# Substitutions in an antibody Fv against an Xre-like antitoxin

The target is the antitoxin Xre-like helix-turn-helix domain-containing protein from Gammaproteobacteria.

Target sequence: MYNQDVTARRGIAQLALKGFFNMASRWQLTRPEAMTLLGLTATSTYANWKNGKTGTIPRDTLERISYLLNIDDSLRAYLPTDTAIIQRLRHPQTPHEKSTSFIERMLQGNVIDIYLVQQELLQHGEQARKQAG

Starting Fv, with heavy (HC) and light (LC) chains each numbered sequentially: VH: QVQLVQSGAEVKKPGSSVKVSCKASGGTFSTGKMHWVRQAPGQGLEYLGYILPESGDTNYNEKFKGRVTITADKSTSTAYMELSSLRSEDTAVYYCARDSDRGIRIDIEYWGQGTMVTVSS VL: DVVMTQSPLSLPVTLGQPASISCRSSQSLELLLLIGKFYWFQQRPGQSPRRLIYKVSNRDSGVPDRFSGSGSGTDFTLKISRVEAEDVGVYYCMQALLDLVTFGQGTKLEIK

Predicted complex (target, then binder):
């Protein structure tokens, strides 16, 4: 018998969204980009969430935010500036393929797309920490 | 290497305000959060809040919302914490603490030397 | 509202013996898929806190390997394999869940 407090889940949702919007600002995401990463189609919901007017959020939204924040943490492990991070996110990954950047992969709109980028960048971040230590 | 140097001890009367400074050197001031934590005599650590100097974004512990204001001056690499309407239970050592250089999430690594604030009649 | 509960609050230990400190979070981590930020800090008498362990189990630079951290979910542990005189002080766990920072009450480690 484990109770999940509705009030606690609202507090977590508000904190997660604050973290997301801080990240979105630093990544210089457009509103359509930010909405796609959140899994939103309604601009009114987006505006409410950005202004902290939210109840609970769907679990998959929390999942998306979790992966995105982990991606940001991984990028900051080896990139010194927001400019470098933005360039890494938007730069095509392979020079001999049709351009597909990390942000383009995540903007396909499915949670799995964000998850796969997270997994790739977690490996990069862990390698950077091991080499520094 | 990141170093945090805080302003000197303060003695204040109840009802007044105190503003403690924290000057950072080393690392990149604007991109890491600056946190404030206090410790009453003989007691544990209590979180007050943070500022991200790049954006000016703040986040405060609900217990202190309305009484605490955290600011930053990027040109001097200095953060400030102001606590208003002081009471005797606000007597504590106030620490600034700094994230590692490059996170948007909290990753407290470095601590200032602490500033004793005494509130007495 | 997250509460971090440390146990024990007072820990007298004989030099050379192991010590173990527990920290339990009141919040279920089932709701969160974030890579949680869980930390241990040491505060020696008269000093500022010093980070020992970051991200559950990683020792900071200069921290002796007799210190180890472990745990997941809501339950975390700091172990000292053989306590030395320099280990006297108060140990705090800290959880950073998104932007929410919570410290445990502290565990005062003393030599018997």
């Amino acid at each position: 018998m484990y109770n999940q407090d509705v009030t606690a889940r609202r507090g977590i949702a508000q904190l997660a969204l604050k973290g997301f919007f801080n990240m979105a600002s630093r990544w210089q995401l457009t509103r359509p980009e930010a909405m796609t990463l959140l899994g939103l189609t309604a601009t009114s919901t987006y505006a409410n969430w950005k202004n902290g007017k939210t109840g609970t959020i769907p679990r998959d939204t929390l999942e998306r935010i979790s992966y995105l924040l982990n991606i940001d943490d991984s990028l900051r492990a080896y990139l010194p500036t927001d400019t470098a991070i933005i360039q890494r996110l938007r730069h095509p990954q392979t020079p001999h393929e049709k351009s597909t950047s990390f942000i383009e992969r995540m903007l396909q709109g499915n949670v799995i797309d964000i998850y796969l980028v997270q997994q790739e960048l977690l490996q990069h971040g862990e390698q950077a920490r091991k080499q520094a230590g | 290497q990141v170093q945090l140097v805080q302003s000197g001890a303060e003695v204040k009367k109840p009802g007044s305000s105190v503003k403690v400074s924290c000057k950072a050197s080393g690392g990149t001031f604007s991109t890491g959060k600056m946190h404030w934590v206090r410790q009453a005599p003989g007691q544990g650590l209590e979180y007050l809040g943070y500022i991200l100097p790049e954006s000016g974004d703040t986040n405060y512990n609900e217990k202190f919302k309305g009484r605490v204001t955290i600011t930053a001056d990027k040109s001097t690499s200095t953060a400030y914490m102001e606590l208003s309407s002081l009471r005797s239970e606000d007597t504590a050592v106030y620490y600034c603490a700094r994230d590692s250089d490059r996170g948007i999430r909290i990753d407290i690594e470095y601590w200032g030397q602490g500033t004793m604030v005494t509130v007495s009649s | 509202d997250v509460v971090m509960t440390q146990s024990p609050l007072s820990l007298p230990v004989t030099l050379g013996q192991p010590a173990s400190i527990s920290c339990r979070s009141s919040q279920s981590l089932e709701l969160l898929l974030l890579i949680g930020k869980f930390y241990w800090f040491q505060q020696r008498p008269g000093q500022s806190p010093r980070r020992l362990i970051y991200k559950v189990s990683n020792r900071d630079s200069g921290v002796p390997d007799r210190f180890s951290g472990s745990g997941s979910g809501t339950d975390f542990t700091l172990k000292i394999s053989r306590v030395e005189a320099e280990d006297v002080g108060v140990y705090y766990c800290m959880q950073a869940l998104l932007d929410l920072v919570t410290f445990g009450q502290g565990t005062k480690l003393e030599i018997k």

Every structure here is predicted, and every effect comes from comparing computed interfaces rather than from measurement.

## Design 1: HC glycine 103 to tryptophan

Changing HC glycine 103 to tryptophan gives a predicted loss. This CDR-H3 glycine lightly brushes target Arg26 and Arg76, while the variant cannot be placed reliably. The indole may be too bulky, or the loop may need glycine's flexibility. The starting Fv remains the reference.

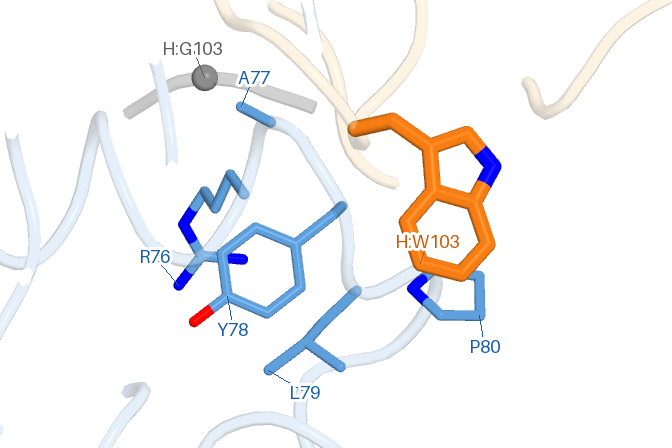
HC glycine 103 (gray) to tryptophan (orange), overlaid on the reference pose, with target Arg76, Ala77 and Pro80 in blue. Throughout, dashed lines are the polar contacts of just the one model drawn; only those that persist from model to model count as bonds in the text.

## Design 2: HC leucine 52 to aspartate, HC arginine 105 to glutamate

With HC leucine 52 to aspartate and HC arginine 105 to glutamate, computed binding goes down. HC Leu52 only grazes target Arg26, but HC Arg105 forms a salt bridge with target Asp73 and hydrogen-bonds to Asn70 and the Leu69 backbone. The variant's pose is uncertain. Repulsion between glutamate and target Asp73 is plausible, although either substitution could be responsible.

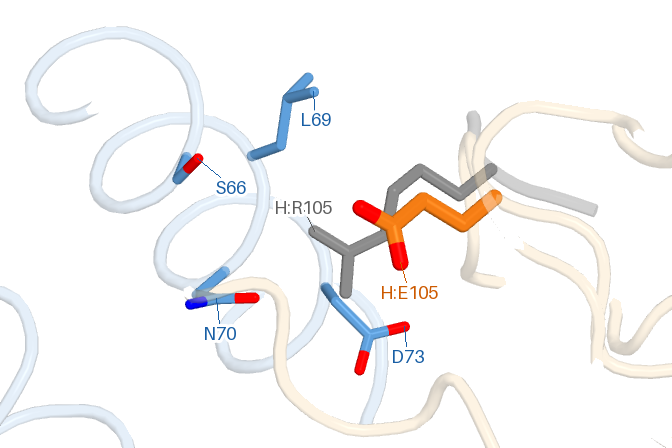
HC arginine 105 to glutamate, beside target Ser66, Leu69, Asn70 and Asp73.

## Design 3: LC leucine 32 to phenylalanine

LC leucine 32 to phenylalanine leaves predicted binding about the same. Both side chains rest against target Ile12 and Leu62. The variant adds a backbone hydrogen bond to target Ser66, and HC Arg102 reaches target Arg76 and Ala77, but these extra contacts bring no clear benefit. Leucine stays.

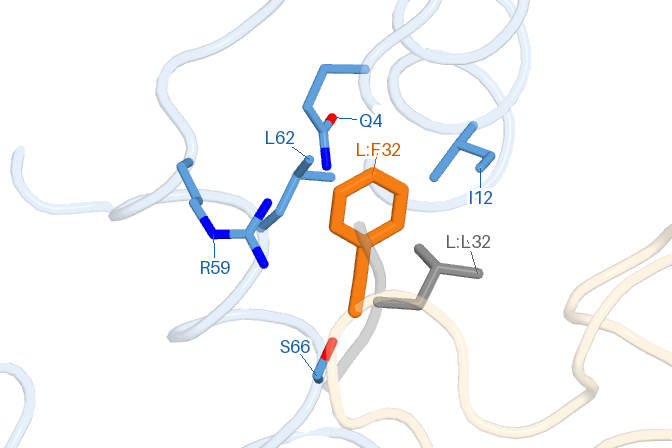
LC leucine 32 to phenylalanine, near target Ile12, Leu62 and Ser66.

## Design 4: HC isoleucine 104 to serine, LC lysine 37 to arginine

Combining HC isoleucine 104 to serine with LC lysine 37 to arginine has a negative predicted effect. HC Ile104 lies against target Met23, Arg26 and Arg76, whereas serine only skims Arg76. LC Arg37 preserves the salt bridge to target Asp73. The pose moves and adds contacts, including a salt bridge from LC Glu30 to target Arg59. Lost packing may outweigh these, but the two substitutions cannot be separated.

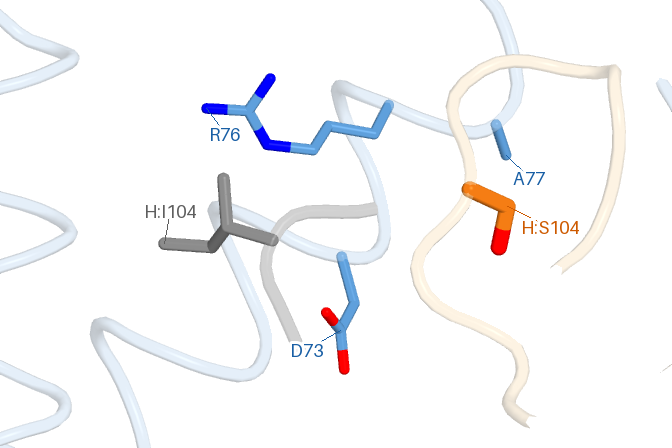
HC isoleucine 104 to serine, with the old binder overlaid on the new pose near target Asp73, Arg76 and Ala77.

## Design 5: HC isoleucine 104 to arginine

The design carrying HC isoleucine 104 to arginine is predicted to bind more weakly. No dependable pose emerges. Since isoleucine sits against target Arg26 and Arg76, a longer, positive side chain may meet both crowding and repulsion.

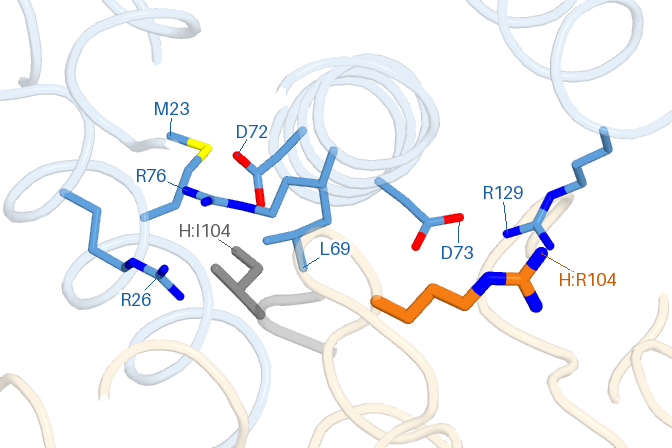
HC isoleucine 104 to arginine, overlaid on the reference pose among target Met23, Arg26 and Arg76.

## Design 6: HC isoleucine 104 to phenylalanine, LC tyrosine 54 to leucine

The modelled interaction gets weaker with HC isoleucine 104 to phenylalanine and LC tyrosine 54 to leucine. The Fv's placement is again uncertain. A rigid ring may fit poorly where isoleucine meets target Met23. LC Tyr54, a framework residue, has no stable target contact, but an indirect effect remains possible.

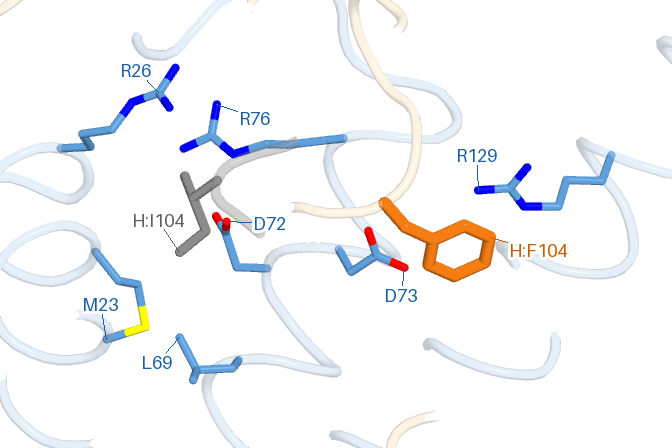
HC isoleucine 104 to phenylalanine, superimposed on the reference pose near target Met23, Arg26 and Arg76.

## Design 7: LC leucine 98 to tryptophan

LC leucine 98 to tryptophan is roughly neutral in the prediction. The CDR-L3 leucine touches target Leu15 and Ala16, while tryptophan spreads across target Ile12, Ala16, Leu62, Ile65 and Ser66. This mostly nonpolar patch appears to accept a large ring without rewarding it, and the reference keeps leucine.

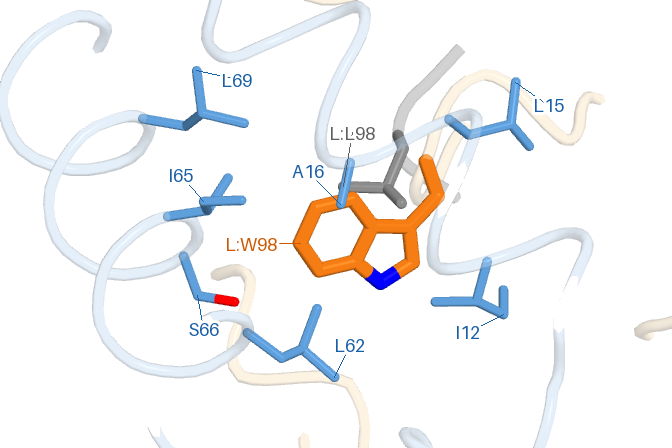
LC leucine 98 to tryptophan, with target Ile12, Leu15, Ala16, Leu62 and Ile65.

## Design 8: LC serine 28 to histidine, LC tyrosine 54 to glutamine

Computed binding holds level after LC serine 28 to histidine and LC tyrosine 54 to glutamine. Neither position engages the target consistently, before or after, which probably explains the tolerance. Neither substitution is kept.

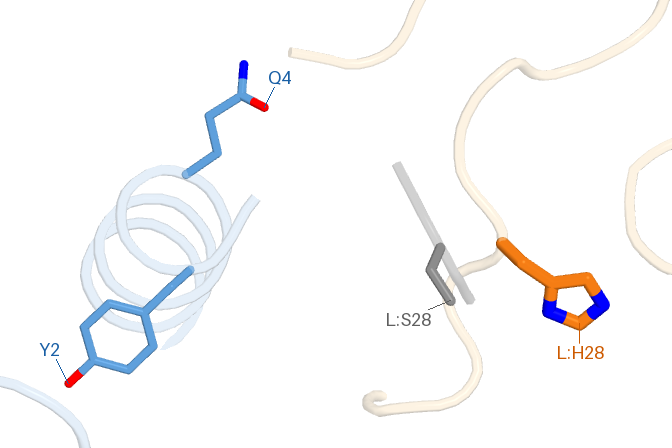
LC serine 28 to histidine, with target Tyr2 and Gln4.

## Design 9: LC leucine 33 to threonine

Changing LC leucine 33 to threonine makes little predicted difference. Leucine leans on target Glu63; threonine instead meets target Tyr67 and hydrogen-bonds through its backbone to Asn70. The new contacts may simply offset the old, and the reference stands.

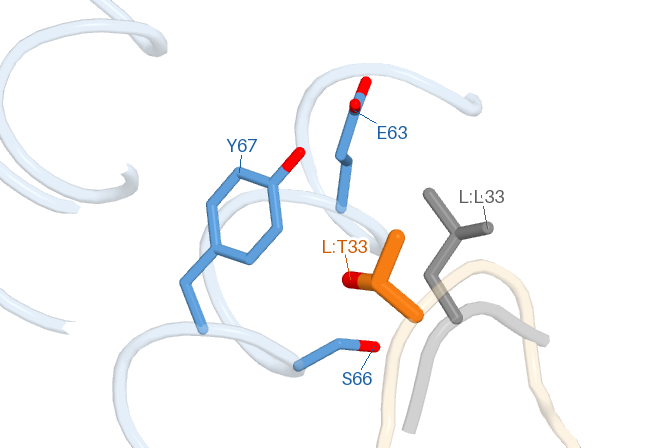
LC leucine 33 to threonine, beside target Glu63, Ser66 and Tyr67.

## Design 10: LC leucine 32 to valine

With LC leucine 32 to valine, the modelled interaction is essentially unchanged. The shorter side chain loses target Ile12 and Leu62, and HC Ile104 loses its packing against target Arg26. Together with design 3, this suggests that side-chain size at LC position 32 matters little. Leucine is retained.

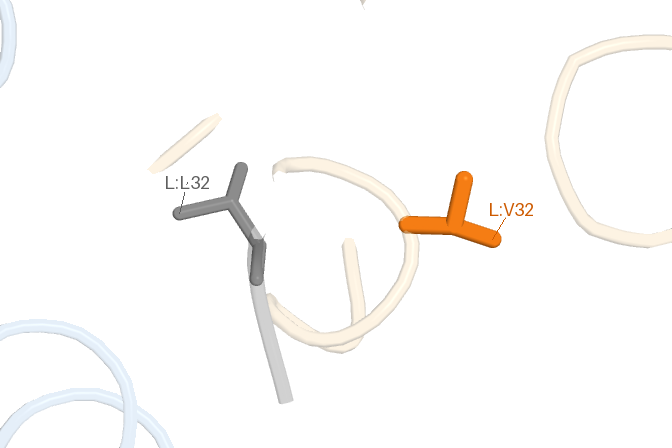
LC leucine 32 to valine, with the old binder overlaid on the new pose and no target residue near enough to draw.

## Design 11: HC arginine 105 to phenylalanine, LC lysine 55 to arginine

HC arginine 105 to phenylalanine together with LC lysine 55 to arginine gives a predicted gain. HC Phe105 gives up arginine's polar bonds and lies against target Leu69 and Asp73. LC Arg55 maintains the salt bridge to target Asp73, though it approaches the like-charged Arg129.

The Fv also repositions. LC Glu30 pairs with target Arg59 and HC Arg102 hydrogen-bonds to the target Pro80 backbone, while HC Asp101 comes near the like-charged target Asp73. Packing is lost between HC Ile104 and target Arg26, and between LC Ile35 and target Asn70. A ring may suit this helix face while the LC supplies the countercharge, but the credit belongs to the pair. This design becomes the reference.

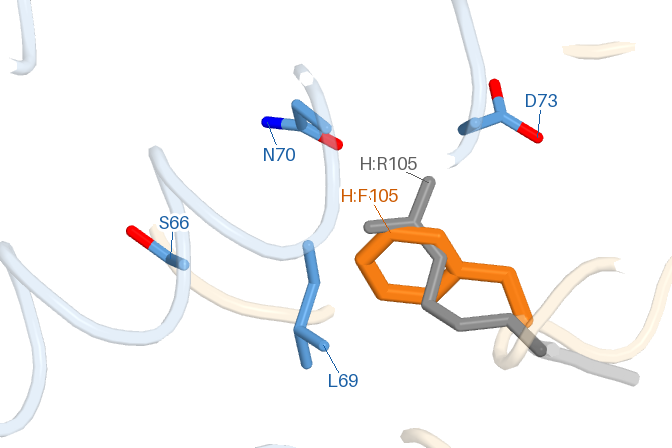
HC arginine 105 to phenylalanine, beside target Ser66, Leu69, Asn70 and Asp73.

## Design 12: HC isoleucine 104 to serine

On the new reference, HC isoleucine 104 to serine makes computed binding go up. In this pose isoleucine contacts target Asn22 and Leu69. Serine instead hydrogen-bonds to target Asp72 and forms backbone-mediated hydrogen bonds with Asp73, and HC Glu54 regains a salt bridge to target Arg26.

The same substitution is part of a predicted loss in design 4. A small hydroxyl side chain may pay off only when the pose offers it partners, although that design also changes LC Lys37. Serine is carried forward.

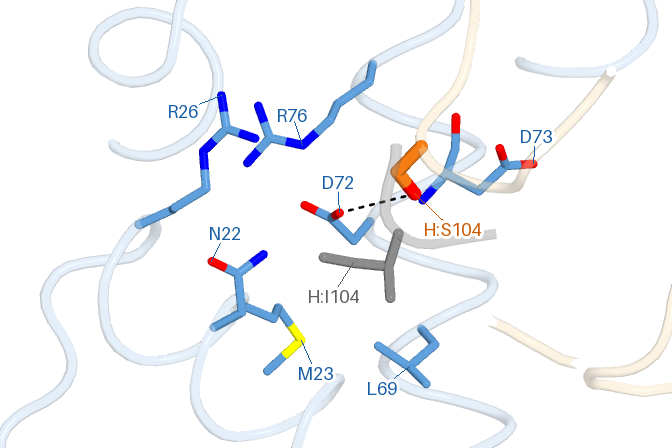
HC isoleucine 104 to serine, among target Asn22, Leu69, Asp72 and Asp73.

## Design 13: HC arginine 102 to asparagine, LC leucine 97 to phenylalanine

Pairing HC arginine 102 to asparagine with LC leucine 97 to phenylalanine causes a large predicted loss. HC Arg102 hydrogen-bonds to the target Ala77 backbone and lies along Ala77, Arg129 and Ala132; asparagine makes only glancing contact with target Asp73 and Arg76. LC position 97 touches target Ile12 either way. Losing arginine's reach is the likelier cause, though it is not tested alone.

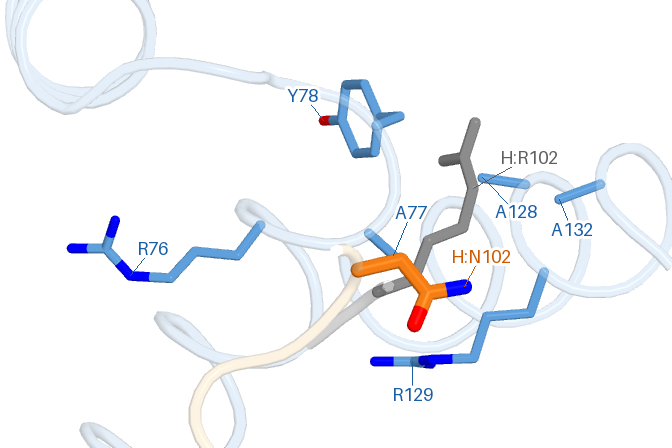
HC arginine 102 to asparagine, near target Arg76, Ala77, Arg129 and Ala132.

## Design 14: LC arginine 55 to tyrosine

The predicted effect of LC arginine 55 to tyrosine is about neutral. Tyrosine gives up the salt bridge to target Asp73 and the contact with Arg129, but relief of charge repulsion may compensate. Elsewhere, HC Ser104 gains contact with target Leu69, and HC Glu54 loses its bridge to target Arg26. The reference keeps arginine.

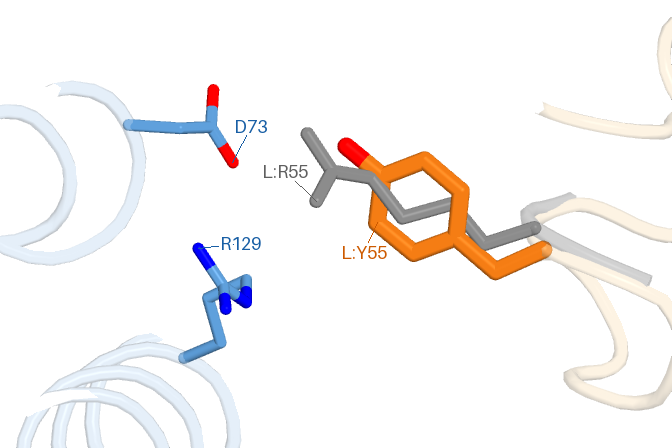
LC arginine 55 to tyrosine, with target Asp73 and Arg129.

## Design 15: HC serine 55 to tyrosine

With HC serine 55 to tyrosine, the Fv is predicted to bind more tightly. Neither residue at this CDR-H2 position holds a lasting target contact, so local contacts do not explain the result. The benefit may be indirect: the pose adjusts, and LC Leu33 gains packing against target Tyr67 and backbone hydrogen bonds to Ser66 and Asn70. This design becomes the reference.

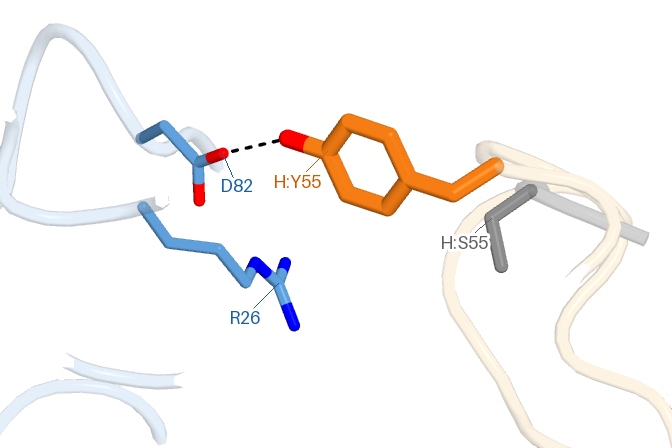
HC serine 55 to tyrosine, with target Arg26 and Asp82.

## Design 16: HC glycine 103 to methionine

HC glycine 103 to methionine makes the modelled interaction much weaker. Glycine sits just within reach of target Asp73, Arg76, Ala77 and Arg129, and the variant has no trustworthy placement. As with tryptophan, the loop seems to lack room for a side chain or to need glycine's backbone freedom.

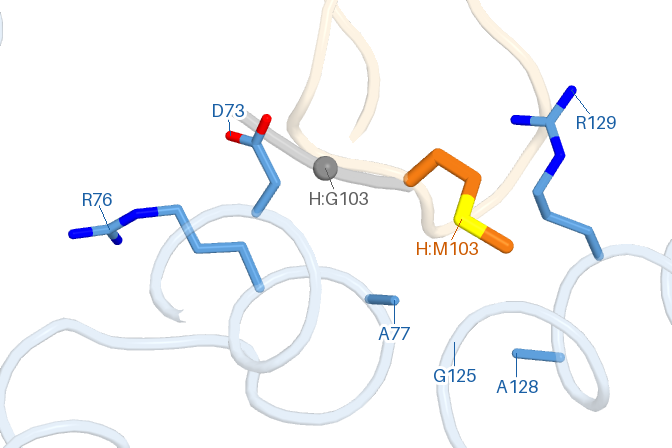
HC glycine 103 to methionine, among target Asp73, Arg76, Ala77 and Arg129.

## Design 17: HC aspartate 101 to histidine

Computed binding goes down with HC aspartate 101 to histidine. Aspartate only grazes target Arg76, whereas histidine rests against target Arg129. A negative charge near these arginines may be worth more than the added packing, and aspartate stays.

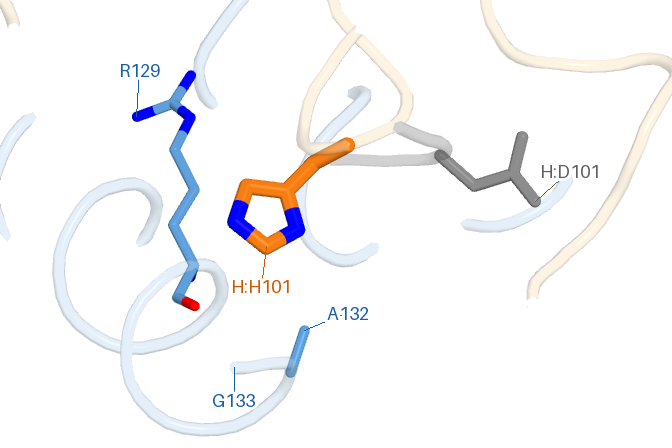
HC aspartate 101 to histidine, near target Arg129, Ala132 and Gly133.

## The final design

Design 15 is the best overall and is predicted to bind far more tightly than the start. It carries HC serine 55 to tyrosine, HC isoleucine 104 to serine, HC arginine 105 to phenylalanine and LC lysine 55 to arginine, and its interface is modelled with confidence.

Final sequence: VH: QVQLVQSGAEVKKPGSSVKVSCKASGGTFSTGKMHWVRQAPGQGLEYLGYILPEYGDTNYNEKFKGRVTITADKSTSTAYMELSSLRSEDTAVYYCARDSDRGSFIDIEYWGQGTMVTVSS VL: DVVMTQSPLSLPVTLGQPASISCRSSQSLELLLLIGKFYWFQQRPGQSPRRLIYRVSNRDSGVPDRFSGSGSGTDFTLKISRVEAEDVGVYYCMQALLDLVTFGQGTKLEIK

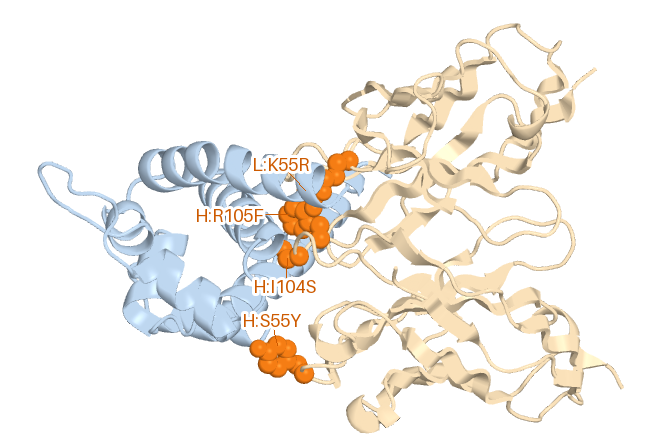
The final complex, with the target in pale blue, the binder in pale orange and side chains that differ from the start as orange spheres.

## What this target wants from a binder

The predictions favor a binder centered on the target helix from Ser66 to Asp73. In CDR-H3, they favor acidic HC Asp101, long HC Arg102 reaching target Arg129 and Ala132, and glycine at HC position 103. Small, polar HC Ser104 is favored alongside aromatic HC Phe105, which covers target Leu69, Asn70 and Asp73. HC Tyr55 appears to help indirectly.

On the LC, Leu31, Leu32 and Leu98 cover target Ile12 and Leu15, while LC Leu33, Leu34 and Ile35 supply nonpolar packing and backbone hydrogen bonds along the central helix. LC Arg55 pairs with target Asp73, and LC Asp99 with target Lys18. LC positions 32, 33, 55 and 98 tolerate the single substitutions tried, without a predicted gain.

The predictions argue against bulk at HC position 103, arginine at HC 104 and histidine at HC 101. Paired substitutions also warn, less firmly, against shortening HC Arg102, a ring at HC 104 and an acid at HC 105 facing target Asp73.